A nanobody against a charged helical surface of an HD domain protein

The target, an HD domain-containing protein from Actinomycetota, poses a problem of mixed chemistry. Its largely helical site intersperses acids (E14, E17, E114, D128) and arginines (R111, R131, R135, R138) with nonpolar side chains (W15, L106, L110, L134). A binder must cover some of this surface while accommodating charges of both signs. All structures and binding outcomes here are computed, and none comes from an assay.

The target sequence, possibly one domain of the full protein, is: MGVHVGDLLRTIEEWGEVGDRRSELRLLALVHDSLKFQVSNRLPKAGRNDHAVRARLFAEDYTDDERLLSTIEQHDRPYQIWRRLRRAGRPDERAFARMLESVPDLSLFLRFVELDGSTAGKNPEPVDWFRGELRRRRPV

The starting nanobody is: DVQLQESGGGLVQAGGSLRLSCAASGSDLDFLDSGWWRQAPGKEREFVARIEVLGVIKLADSVKGRFTISIDSAENTLALQMNRLKPEDTAVYYCFAYESRNYWGQGTQVTVSS

Predicted starting complex, target first:
Amino acid sequence: MGVHVGDLLRTIEEWGEVGDRRSELRLLALVHDSLKFQVSNRLPKAGRNDHAVRARLFAEDYTDDERLLSTIEQHDRPYQIWRRLRRAGRPDERAFARMLESVPDLSLFLRFVELDGSTAGKNPEPVDWFRGELRRRRPV
Amino acid sequence: DVQLQESGGGLVQAGGSLRLSCAASGSDLDFLDSGWWRQAPGKEREFVARIEVLGVIKLADSVKGRFTISIDSAENTLALQMNRLKPEDTAVYYCFAYESRNYWGQGTQVTVSS
Repeated sequence: MGVHVGDLLRTIEEWGEVGDRRSELRLLALVHDSLKFQVSNRLPKAGRNDHAVRARLFAEDYTDDERLLSTIEQHDRPYQIWRRLRRAGRPDERAFARMLESVPDLSLFLRFVELDGSTAGKNPEPVDWFRGELRRRRPV
Repeated sequence: DVQLQESGGGLVQAGGSLRLSCAASGSDLDFLDSGWWRQAPGKEREFVARIEVLGVIKLADSVKGRFTISIDSAENTLALQMNRLKPEDTAVYYCFAYESRNYWGQGTQVTVSS
């Protein structure tokens, strides 16, 4: 089921996001939503790993901030890793580590992953799993 | 589902302190985002403070330097230490938590007299 940008923006406000984080999440939500509409009309739909590459390239029109760019590029990775875990019965620790190395602002990343996964009807398990994994790996 | 119960509100003189508590059940606060909102009479509800699962703390500008938010993991309680209280801090304070959706407590009244 698709995500309506209005729902994402409302959720950001319901979460009580303030300051820079609020602005960053609102930009990410708008870029993410625009990508769904405009990628089919503007960027070539390369057959390989085009969603992550296209999303980052599109976002570069709006920001130089690597924290935001990496968040957009990597935002589907937690779901992909969770799906492989479900099928294989074992976590892909190397993929998880590479994802963490690719994301300089983990707090922002988690928040956007939570935002993207918050729409009605979506399975909460991938996001709940990812949050739990990050919490368990957090130094005290 | 998460259940939240606030306590610790009351009447205090300006310049004084109060500590609010929020007992959580149904889920572990260490694995949630949680925090406080408040609503003064005749005003819209406003954000006060949040502590996120990765340890990031966010405070509204109006309370920075005066309020501190924390979690007691052993008791599964969220606390808000409110110092140097002002009459403008008078409001009903609500505990909230987020896990897929928002969960709210019923609120506790804080009244700061001049």

Both chains are numbered sequentially, without an antibody numbering scheme. In the starting model, the binder's CDR1 lies against target R111 and R135, CDR2 spans the W15 to E17 stretch and the leucines, and CDR3 approaches W15 and D128. Each mutant is made from, and compared with, the best design so far, called the parent sequence.

The first mutant, R to K at position 50 with G to F at position 55, probably binds much less strongly. In the parent sequence, R50 of CDR2 hydrogen bonds to the backbone of target W15 and G16 and forms a salt bridge with E17, while G55 only grazes target R138. The mutant has no reliable docked arrangement. Lysine keeps the charge but lacks arginine's spread of hydrogen bond donors, and phenylalanine adds bulk where there was no side chain. Either could be responsible, and both are dropped.

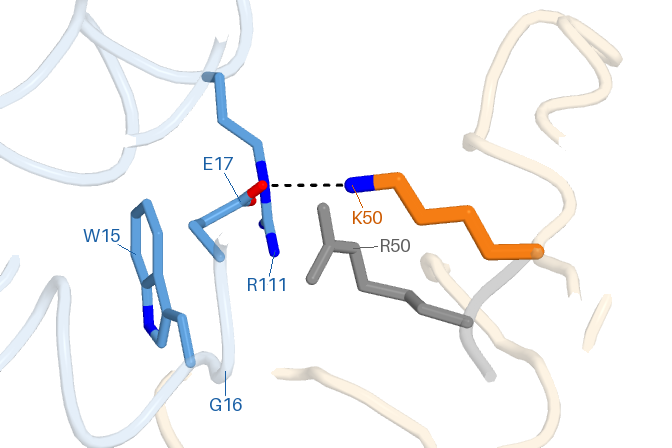
R to K at position 50 near target W15, G16, E17 and R111, with the old side chain gray, the new one orange and target residues blue. These views use one predicted model apiece and draw its polar contacts as dashes; the text goes by what most predictions agree on, which may be fewer bonds.

If E to R at position 99 is made, binding is likely to be better. This CDR3 glutamate sits near target D128, a like charge. The arginine only brushes D128 and R131, so relief of repulsion is a more plausible explanation than a firm new bond. Elsewhere, framework W37 gains contact with target E14, and binder E52 loses a hydrogen bond to target S107. This mutant becomes the parent sequence.

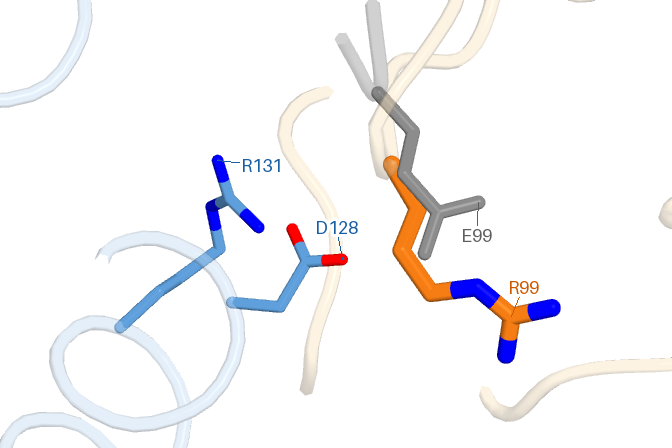
E to R at position 99, with target D128 and R131.

Against the parent sequence, N to S at position 102 likely ties on binding. Neither side chain at this CDR3 position makes steady contact with the target in these models, which fits the indifference. N102 stays.

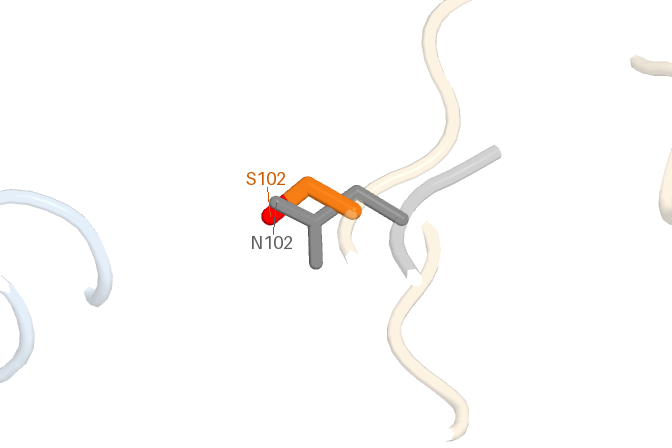
N to S at position 102, with no target residue close enough to be drawn.

For R to F at position 50, L to Y at position 54 and K to F at position 58, the predicted result is much poorer binding. No dependable complex emerges from these CDR2 changes. Phenylalanine cannot reproduce the bonds from R50 to target W15 and E17, and tyrosine may fit badly where L54 nestles among target L106, L110 and L134. Removing K58 from the vicinity of target R21 should ease a repulsion, but any benefit is hidden. None is retained.

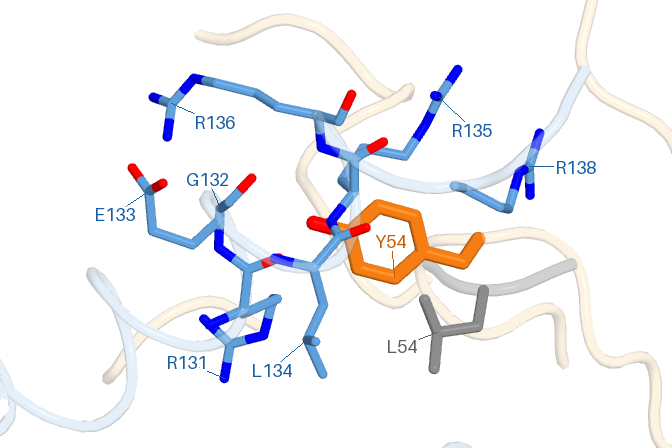
L to Y at position 54, with the mutant laid onto the earlier design's pose near target R131, L134, R135 and R138.

Swapped into the parent sequence, F to Y at position 31, E to D at position 52 and L to F at position 59 are predicted to impair binding severely. Beforehand, F31 of CDR1 rests on target G132, R135 and R136, E52 of CDR2 pairs with target R21 and R111, and L59 skims target V18. Each change looks modest, yet the mutant cannot be placed with confidence. The old contacts do not identify a culprit, and the set is discarded.

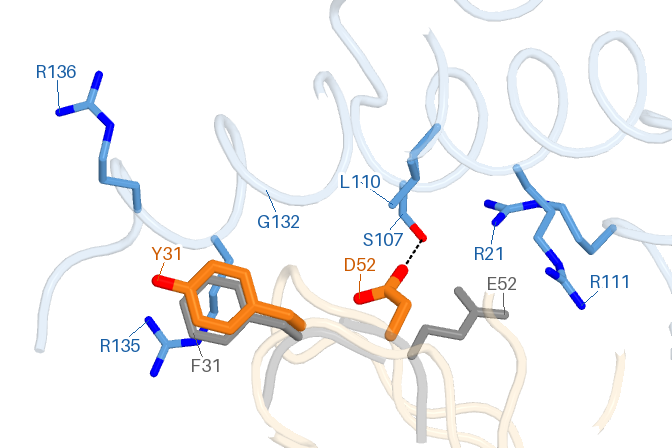
F to Y at position 31 and E to D at position 52, with target R21, R111, G132, R135 and R136.

Together, D to L at position 33 and Y to F at position 98 seem, in the model, to help greatly. D33 of CDR1 has a salt bridge with target R111 but also lies near the acid E114. Leucine instead packs against W15 and R111, whose long side chain offers nonpolar surface. In CDR3, Y98 scarcely reaches target R131, whereas F98 settles against T11, W15, E114 and S118.

Binder F31 and W37 also gain backbone hydrogen bonds with target R131 and E14, respectively, while the salt bridges from binder D30 to target R135 and binder E52 to target R21 disappear. Covering W15 with nonpolar groups plausibly outweighs the lost ion pairs, although the credit cannot be divided between the changes. Both enter the parent sequence.

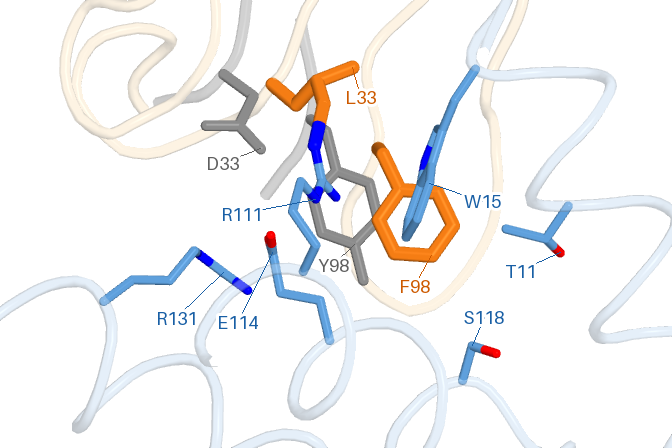
Y to F at position 98 and D to L at position 33, with target T11, W15, R111, E114, S118 and R131.

The mutant with V to I at position 56 probably binds as strongly as the parent sequence. This CDR2 valine has no lasting target contact, and isoleucine just reaches target S107. Binder D30 regains its salt bridge with target R135 as binder V53 loses its packing there. These small exchanges appear to cancel, and the change is not adopted.

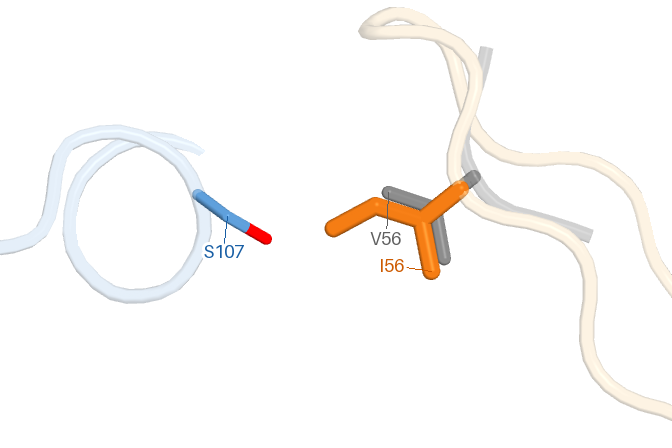
V to I at position 56, with target S107.

If F to L at position 31 is made, binding is likely to be comparable. Leucine preserves the backbone hydrogen bond with target R131 and the packing on R135, giving up contact with G132. Binder E52 gains packing on target R111, and binder V53 loses it on target R131. An aromatic ring thus appears unnecessary at position 31, but the parent sequence is unchanged.

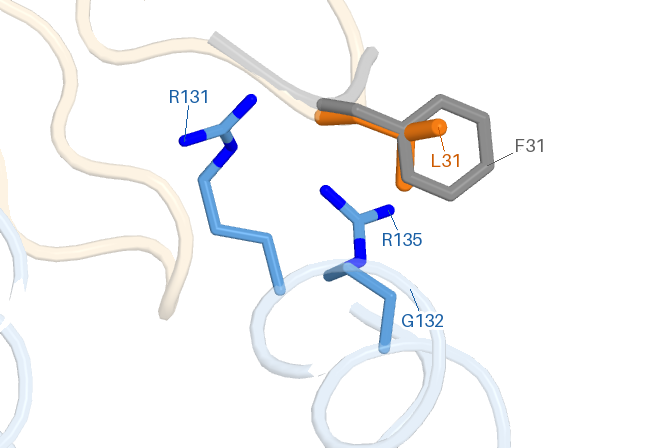
F to L at position 31, with target R131, G132 and R135.

Against the parent sequence, E to P at position 52, L to W at position 54 and R to Y at position 99 likely lose on binding by a wide margin. The mutant finds no convincing pose. Proline restricts the CDR2 backbone, and tryptophan may crowd target L106 and L110. Tyrosine cannot maintain the salt bridge that R99 now makes with target D128. Any of these could contribute, and none is kept.

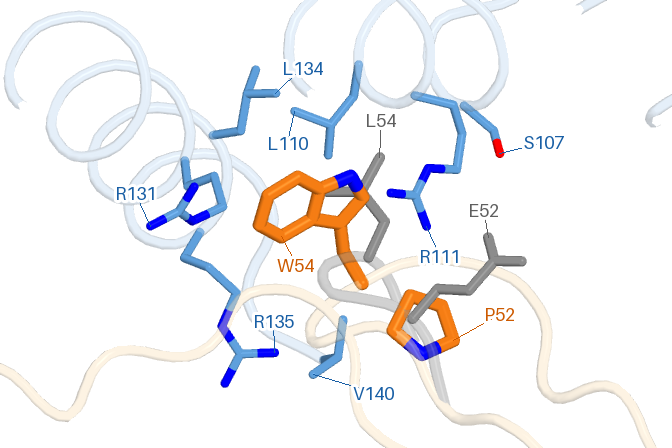
L to W at position 54 and E to P at position 52, with the mutant laid onto the earlier design's pose near target S107, L110, R111 and L134.

For F to L at position 31 with N to S at position 102, the prediction is essentially unaffected binding. L31 again holds target R131 and R135. N102 now hydrogen bonds to target E14, and serine does the same. Binder F47 and F98 lose contact with target W15 and E114, respectively, at no evident cost. The parent sequence stands.

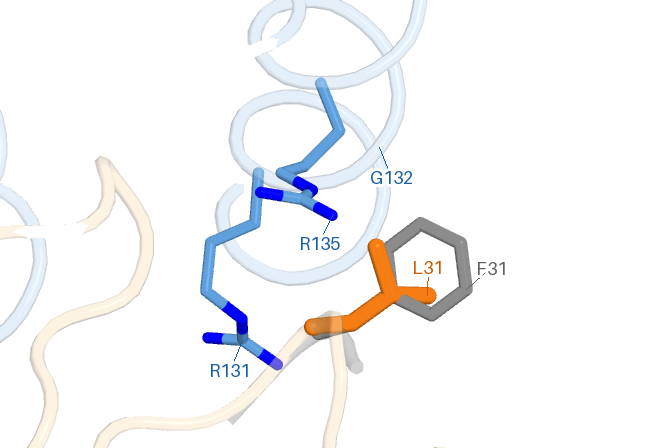
F to L at position 31, with target R131, G132 and R135.

Swapped into the parent sequence, F to P at position 98 is expected to impair binding sharply. The ring's contacts with target T11, W15, E114 and S118 vanish, and the nanobody adopts a different pose, with proline against target R111 and a backbone hydrogen bond to R131. This isolated change suggests that F98 helps fix the binding orientation, though proline may also distort CDR3. F98 remains.

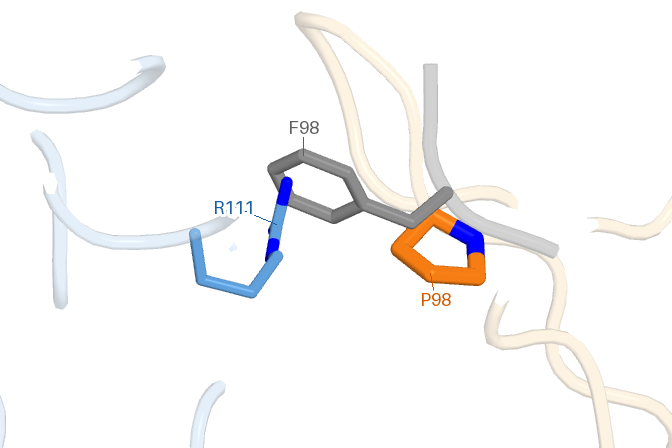
F to P at position 98, with the old binder laid onto the new pose near target R111.

The R to W change at position 99 seems, by prediction, to hurt badly. Tryptophan cannot form the salt bridge with target D128, and no trustworthy complex results, even though the change removes a positive charge near target R131. Together with the earlier replacement of glutamate, this suggests that the position suits a flexible cation better than an acid or a bulky ring. R99 is retained.

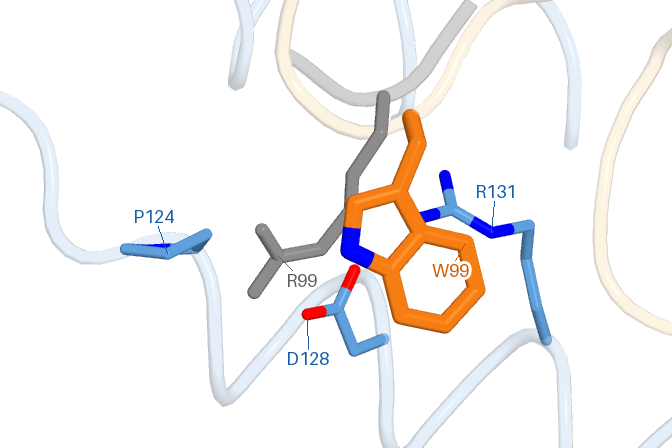
R to W at position 99, with target P124, D128 and R131.

The mutant with L to Y at position 33, F to H at position 96 and F to I at position 98 probably binds far less strongly. All three original residues pack on target W15. Y33 leaves it, lying against R111 and hydrogen bonding to E114. H96 of CDR3 hardly touches W15, and I98 keeps W15 but loses T11, E114 and S118. The pose shifts, and binder F31 and W37 lose their backbone hydrogen bonds. New contacts, including a salt bridge from binder D30 to target R135, apparently cannot repay the thinner cover over W15. The changes are set aside.

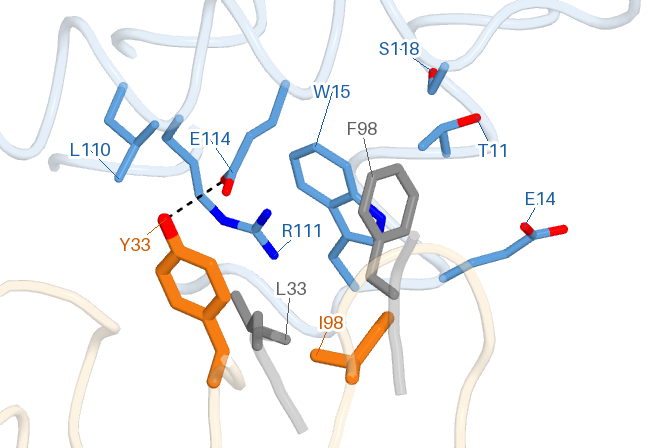
F to I at position 98 and L to Y at position 33, with target T11, W15, R111, E114 and S118.

If E to D at position 52, F to Y at position 98 and R to E at position 99 are made, binding is likely to be much poorer. The model yields no credible placement. The two CDR3 changes restore the starting residues, adding a hydroxyl to the ring packed on target W15 and returning an acid to target D128. Both are plausible liabilities, while the effect of D52 cannot be separated. The parent sequence is kept.

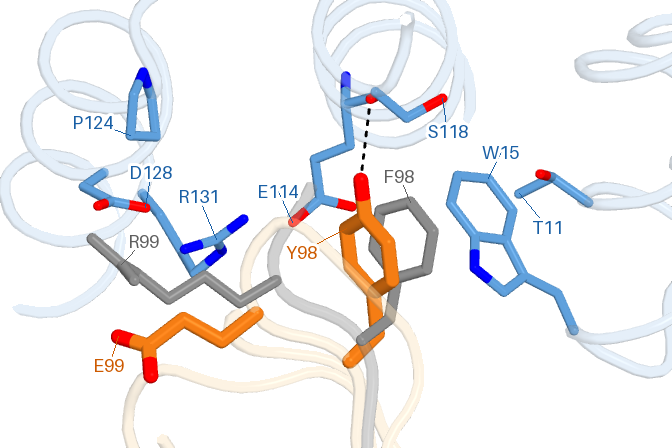
F to Y at position 98 and R to E at position 99, with target T11, W15, E114, S118, P124, D128 and R131.

Against the parent sequence, L to V at position 32, L to E at position 33 and F to L at position 98 likely lose heavily on binding. L32 of CDR1 has only marginal contact with target R131, but L33 and F98 both cover target W15. Glutamate could put a charge against that ring and near target E114, and leucine offers less surface than phenylalanine. With no well-defined pose these remain inferences, and the mutant is dropped.

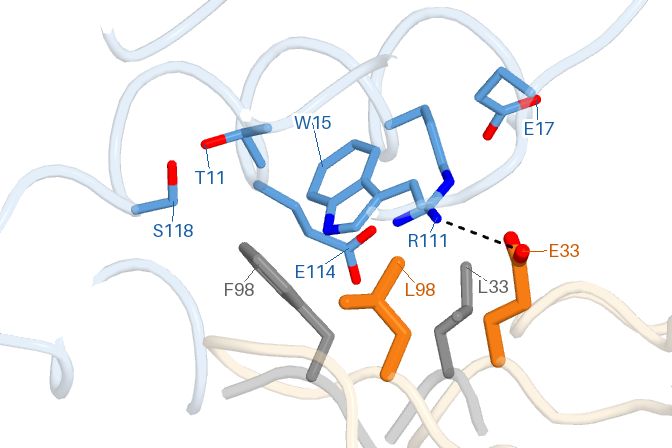
F to L at position 98 and L to E at position 33, with target T11, W15, E17, R111, E114 and S118.

For F to L at position 31, E to D at position 52 and V to I at position 56, the predicted result is improved binding. E52 lies near target E17, a like charge, whereas the shorter D52 avoids it, packs on target R111 and forms a salt bridge there. L31 and I56 behave as before. Binder V53 gains a backbone hydrogen bond with target R138 and L54 gains contact with S107, although binder D30 and R50 lose backbone hydrogen bonds with target R135 and G16.

Since L31 and I56 are each neutral alone, D52 is a tempting explanation. It is never tested alone, however, and it also occurs in two poorly faring mutants, so the gain belongs to the combination. All three changes are carried forward.

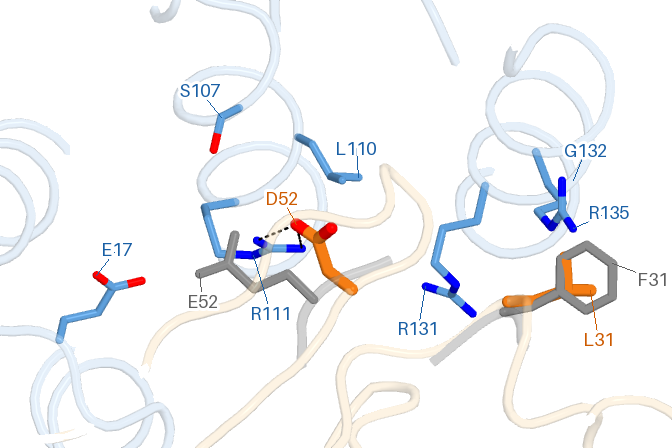
F to L at position 31 and E to D at position 52, with target E17, S107, L110, R111, R131, G132 and R135.

This mutant is the best design overall. It has a confidently modelled interface and is predicted to bind far better than the starting nanobody, from which it differs by L31, L33, D52, I56, F98 and R99.

Its sequence is: DVQLQESGGGLVQAGGSLRLSCAASGSDLDLLLSGWWRQAPGKEREFVARIDVLGIIKLADSVKGRFTISIDSAENTLALQMNRLKPEDTAVYYCFAFRSRNYWGQGTQVTVSS

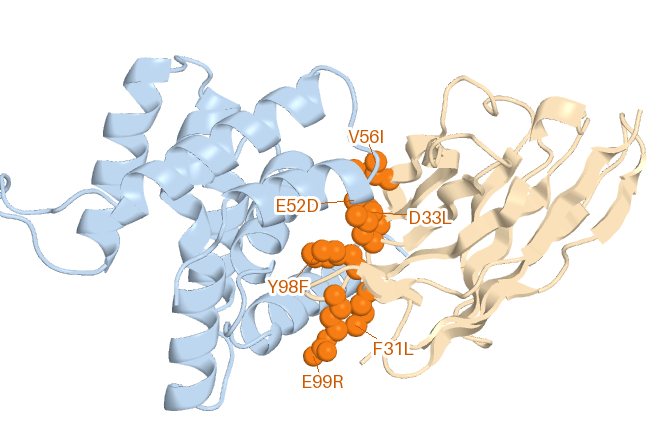
The whole final complex, with the target pale blue, the binder pale orange and the side chains that differ from the start as orange spheres.

The predictions favor a binder that covers target W15 with nonpolar side chains, leucine at position 33 and phenylalanine at 98, with framework W37 and F47 lying against the neighbouring G16. Around these they favor well-placed charges: arginine at 99 for target D128, arginine at 50 for target E17 and the W15 backbone, and, less certainly, aspartate at 52 for target R111. Binder V53 packs along target R131 and R135, and L54 meets the target's leucines. Position 31 accepts phenylalanine or leucine, 56 valine or isoleucine, and 102 asparagine or serine.

The clearest things to avoid are proline at 98 and tryptophan or glutamate at 99. Mutants that replace R50, enlarge L54, put polar groups at 33 or make other substitutions for F98 also fare badly in the predictions, but those warnings rest on combined changes.